Edits to a nanobody against a GIY-YIG domain protein

The target was a small GIY-YIG domain-containing protein from Eubacteriales. The nanobody's site on it spanned strands, neighbouring helices and a loop near the C-terminus.

Target sequence: MGSRNEIRAEKEWEDMNYTYILKCSDETLYTGWTNDLEKRINAHNAGKGAKYTKNRRPVELAYYEEFATKEEAMSREYAIKQLTRRKKEELIKKGHPGIQFGT

Starting nanobody: QVQLQESGGGLVQAGGSLRLSCTTSGFTFIPLLDSWFRQAPGEEREFVGAITRIRSRTDYADSVKGRFTISRDNAKNTFYLQMNSLKTEDTAVYYCAKSSLVRLVRRPEEYDYWGQGTQVTVSS

All structures and outcomes here are a structural model's predictions, plausible but untested by experiment. Numbering runs sequentially along each chain, without an antibody scheme.

At the start, the nanobody's CDR1 made backbone-to-backbone hydrogen bonds from I30 to target L61 and from F27 to target Q100. CDR2 reached target W13, E38 and Y64, while V102 in CDR3 rested on the helix carrying target E38, I41 and N42. Each step edited the best nanobody so far, the working design, and was compared with it.

Step 1 combined F29T and L32T in CDR1, and ranked better. F29 had lain against target E60, whereas threonine hydrogen-bonded to that glutamate and also touched target K23. A small polar group may suit this charged patch better than a ring. T32 kept the contact with target L61, although binder I54 lost touch with target Y64. Both edits were carried forward.

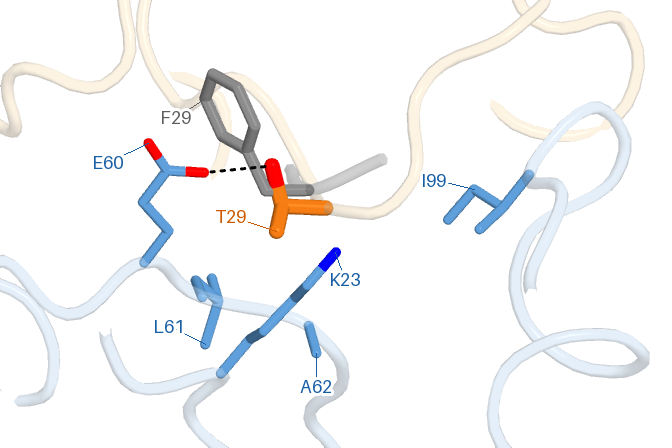
F29T beside target K23 and E60, with the old side chain gray, the new one orange and target residues blue. Dashes in these pictures mark polar contacts in a single prediction; the text follows the consensus of the predictions, so the two can differ.

Step 2, I30L with R57G, ranked far worse. I30 had nestled among target residues L61 to Y64 and H96, and R57 had formed a salt bridge with target E38. The variant could not be placed reliably, so its contacts are unknown. Glycine cannot make that bridge, and leucine branches differently from isoleucine, so either edit could have been responsible.

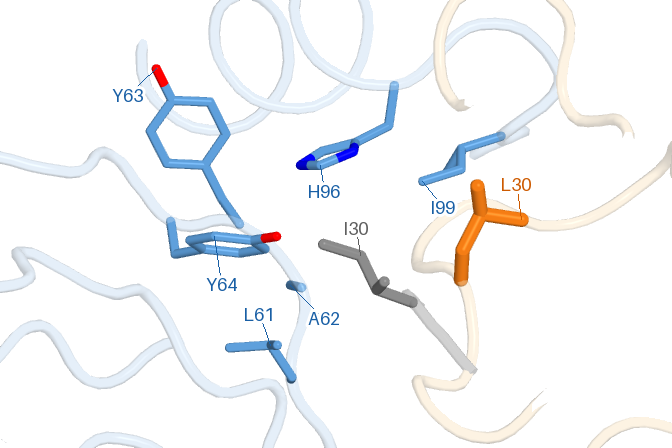
I30L, overlaid on the working design's pose, among target L61, Y63, Y64 and H96.

With T32L and R53W in step 3, the modelled interface deteriorated sharply, leaving no dependable pose. T32L restored the starting leucine beside target L61. R53 had been lying against target Y64 and hydrogen-bonding to target H96, which makes its replacement by a bulky, rigid indole the likelier cause.

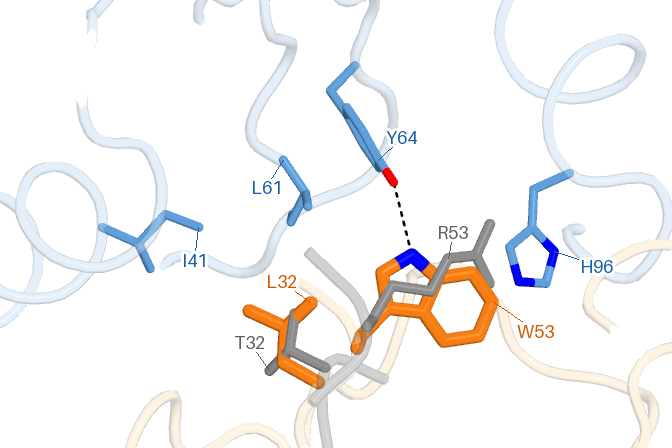
R53W and T32L with target I41, L61, Y64 and H96.

Step 4 paired T29D with T52S and was predicted to diminish binding greatly. No convincing complex emerged, but aspartate would put a negative charge beside target E60, the hydrogen-bond partner of T29, so repulsion is plausible. T52 by then only grazed target E38, leaving little direct contact to lose.

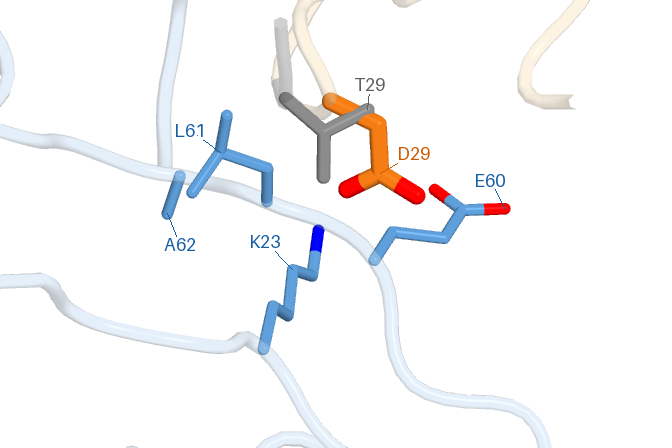
T29D, overlaid on the working design's pose, near target K23 and E60.

F27L and T52N, in step 5, made the modelled interaction much weaker, and its geometry became uncertain. The old contacts do not explain this well: F27 bonded to target Q100 through its backbone, which leucine shares, and T52 hardly reached target E38.

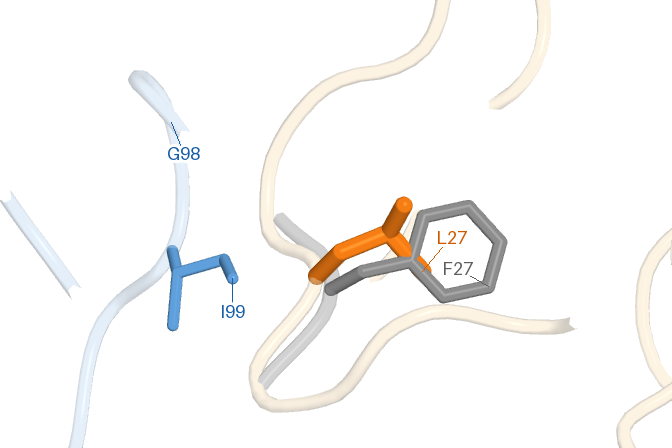
F27L next to target G98 and I99.

Step 6 brought G26Y, F27Y and I30L together and ranked far worse, with no trustworthy placement. G26 had just brushed target G98 and Q100. A tyrosine there could have reshaped CDR1, disturbing the backbone bonds at positions 27 and 30. I30L had now appeared in two large losses, though neither isolated it.

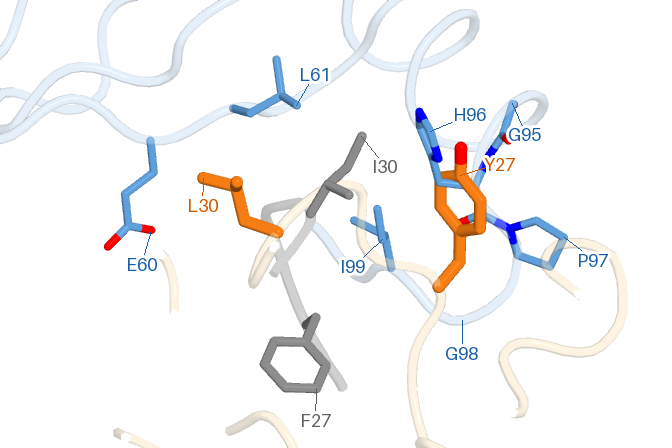
I30L and F27Y, overlaid on the working design's pose, with target L61, H96, P97 and I99.

In step 7, I30V and T52K caused the modelled interface to deteriorate badly. Without a reliable pose, I can only infer that valine, one carbon shorter, underfilled the space I30 had occupied by target Y63 and Y64, or that lysine crowded CDR2. Any attraction between the lysine and nearby target E38 did not rescue the pair.

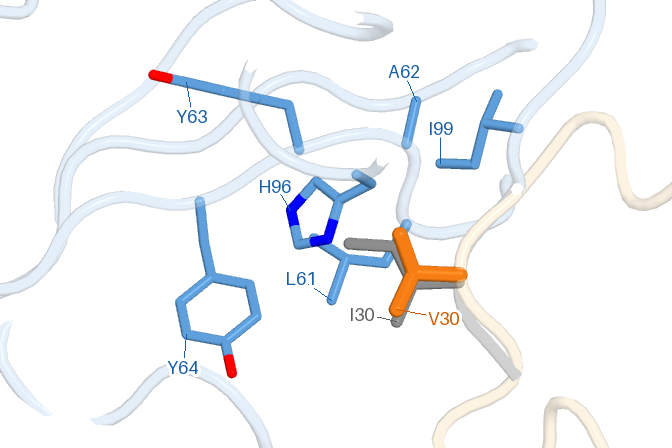
I30V among target L61, Y63, Y64 and H96.

Step 8, T29R with T52K, also ranked far worse and gave no settled arrangement. Arginine might have paired with target E60, but T29 also touched target K23, so a long cation could have met repulsion and crowding. T52K remained an equally possible cause.

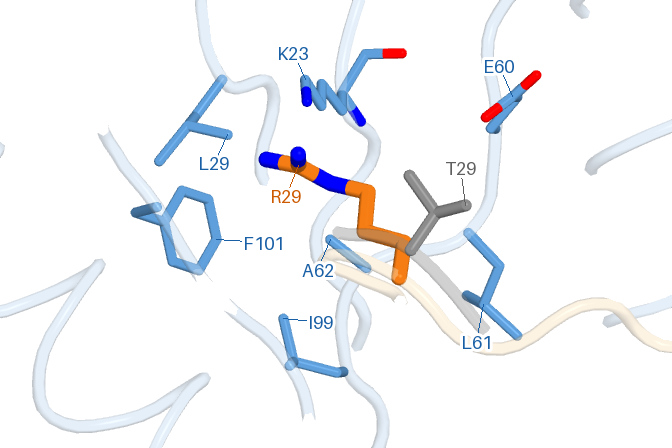
T29R, overlaid on the working design's pose, near target K23, E60 and I99.

S100R and V102L in CDR3 made up step 9, and the modelled interaction got weaker. S100 had had no consistent partner, while V102 sat against target E38, I41 and N42. The new contacts could not be established, though leucine may have fitted that helix surface less neatly than compact valine.

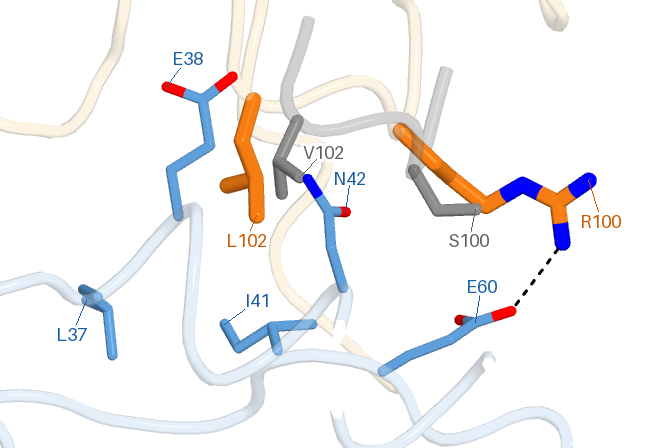
V102L and S100R with target E38, I41, N42 and E60.

Step 10 introduced F27W, T29S and R55K, for a large drop in predicted binding. Each edit kept the general chemistry, yet the model no longer found a clear pose. The larger ring might have shifted the backbone bonded to target Q100, serine offered less surface to target K23 and E60, and lysine lacked arginine's flat guanidinium to set against target W13.

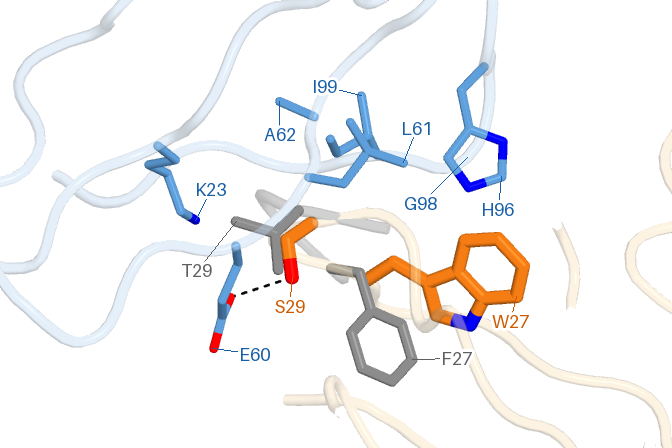
T29S and F27W with target K23, E60, G98 and I99.

Step 11 combined T52N and V102L and ranked far worse, again with an uncertain placement. Both positions faced target E38, so enlarging them together may have crowded the helix. Each edit had appeared in an earlier loss, and their effects could not be separated.

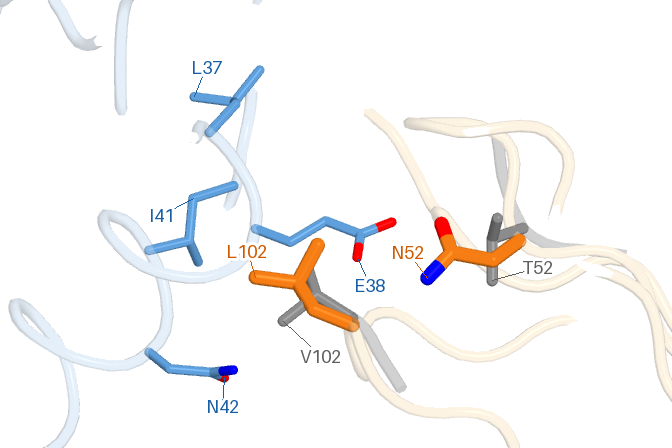
V102L and T52N, overlaid on the working design's pose, against target E38, I41 and N42.

With R103G and V105L in step 12, the modelled interface improved. Neither old residue had made a lasting contact. Afterwards G103 only skimmed target E38 and L105 still had no steady partner, so their own contacts explain little. Elsewhere, binder R53 gained a hydrogen bond to target Y64, perhaps because the loops settled differently. Both edits joined the working design.

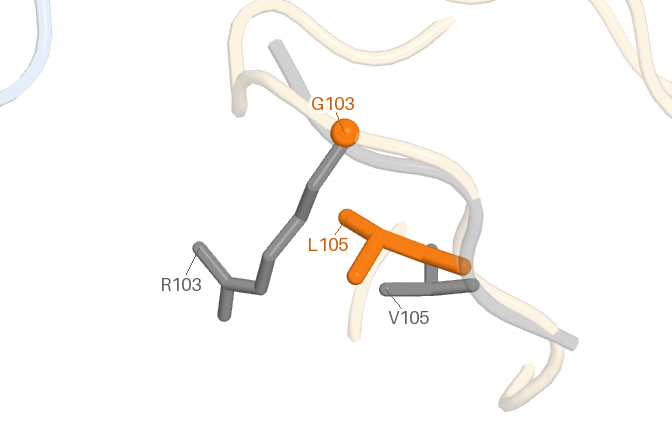
R103G and V105L, with no target residue near enough to be drawn.

Step 13 made T29V, T32L and S100N, and was predicted to boost binding. V29 still touched target K23 and E60 but gave up the hydrogen bond. N100 now supplied one to E60, which the shorter serine had scarcely reached. L32 spanned target I41 and L61, where threonine had met only L61, and binder I54 regained target Y64. Fuller hydrophobic packing with E60 still bonded may explain the gain, and all three edits were kept. Leucine's fit here also pointed further to R53W as the trouble in step 3.

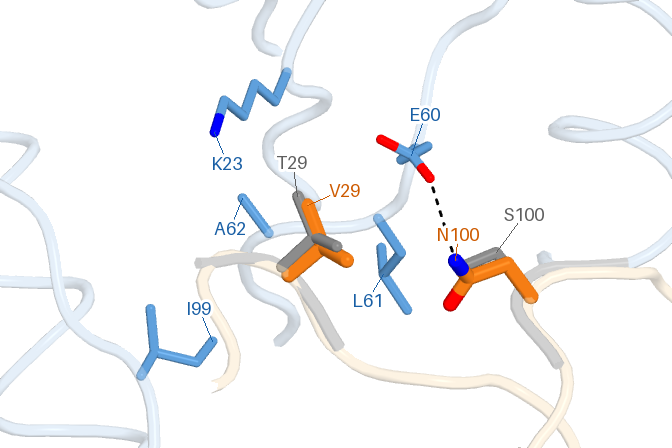
T29V and S100N near target K23, E60 and L61.

G26T, L32Y and R55Y followed in step 14, and the modelled interaction became far weaker, with no credible pose. Tyrosine may have been too large for the space L32 filled by target I41 and L61. R55 had been resting on target W13 and forming a salt bridge with target D36, which a neutral ring could not replace. Losing G26 may also have strained CDR1.

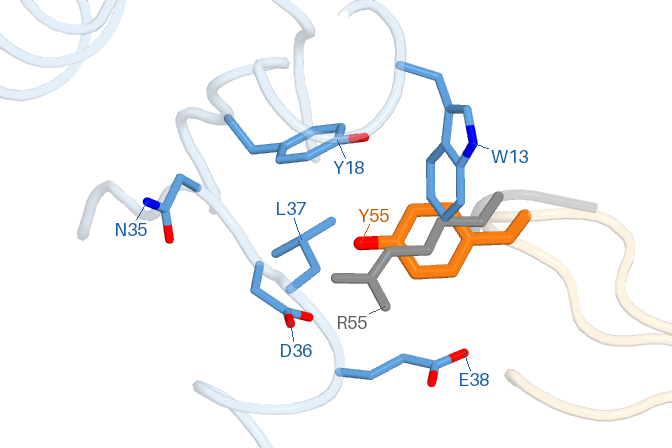
R55Y with target W13, Y18 and D36.

Step 15, V29T with V102L, ranked worse. T29 recovered its hydrogen bond to target E60 and added a contact with target L61, while L102 touched the same helix residues as valine. Binder I54, however, lost target Y64, as it had when threonine first arrived at position 29. Local gains may have come at the expense of fit elsewhere.

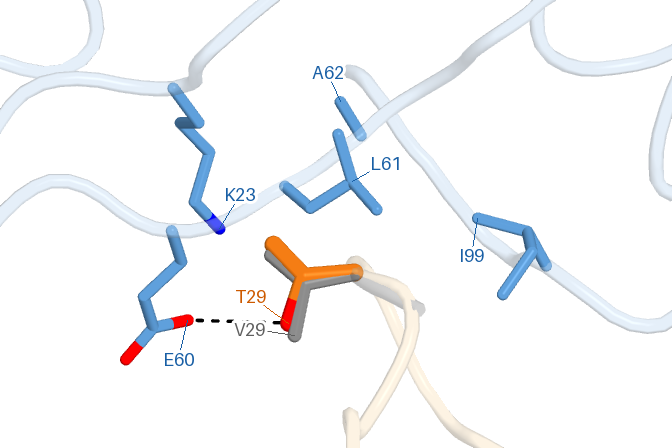
V29T beside target K23, E60 and L61.

Step 16 tried L32F and T52V, and the modelled interface deteriorated severely. The variant had no well-defined position on the target. As in step 14, a ring may have overfilled the space beside target I41 and L61, although valine also removed a hydroxyl near target E38.

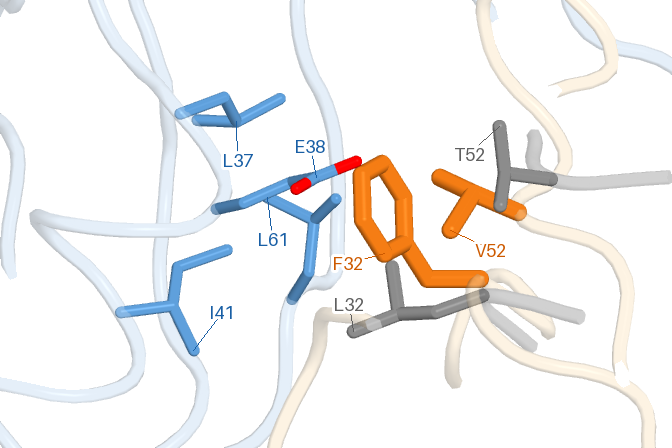
L32F and T52V with target E38, I41 and L61.

The best design overall came from step 13 and differed from the start by F29V, S100N, R103G and V105L. It ranked far better than the start, and its interface was predicted with moderate confidence.

Final nanobody: QVQLQESGGGLVQAGGSLRLSCTTSGFTVIPLLDSWFRQAPGEEREFVGAITRIRSRTDYADSVKGRFTISRDNAKNTFYLQMNSLKTEDTAVYYCAKSNLVGLLRRPEEYDYWGQGTQVTVSS

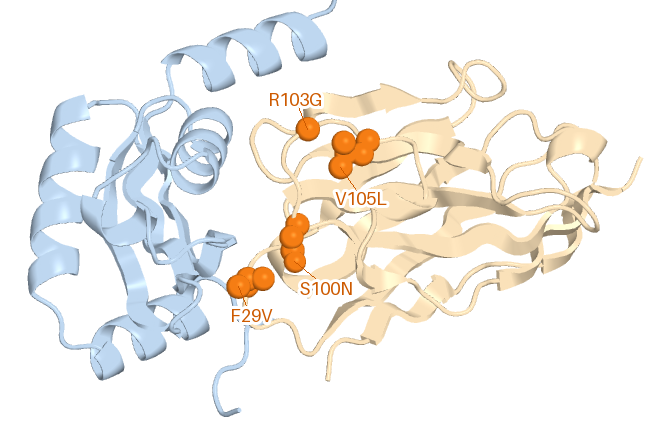
The whole final complex, with the target pale blue, the binder pale orange and side chains that differ from the start as orange spheres.

Against this target, the predictions favor a CDR1 whose backbone bonds to target L61 and Q100, with aliphatic side chains of matching size: V29 against target K23 and E60, I30 between the target's L61 to Y64 strand and its H96 and I99, and L32 across target I41 and L61. In CDR2 they favor hydrophobic I54 on target Y18, L37 and Y64, with arginines around it: R53 for target Y64 and H96, R55 for target W13 and D36, and R57 for target E38. In CDR3 they favor a hydrogen-bonding N100 for target E60 and compact V102 on the helix, alongside the G103 and L105 pair.

Because edits always came in groups, the things to avoid are less certain individually. The predictions disfavored variants with a charge at binder position 29, a ring at 32, leucine at 102, a replacement for any of those CDR2 arginines, or any tested change to G26, F27, I30 or T52, even a conservative one.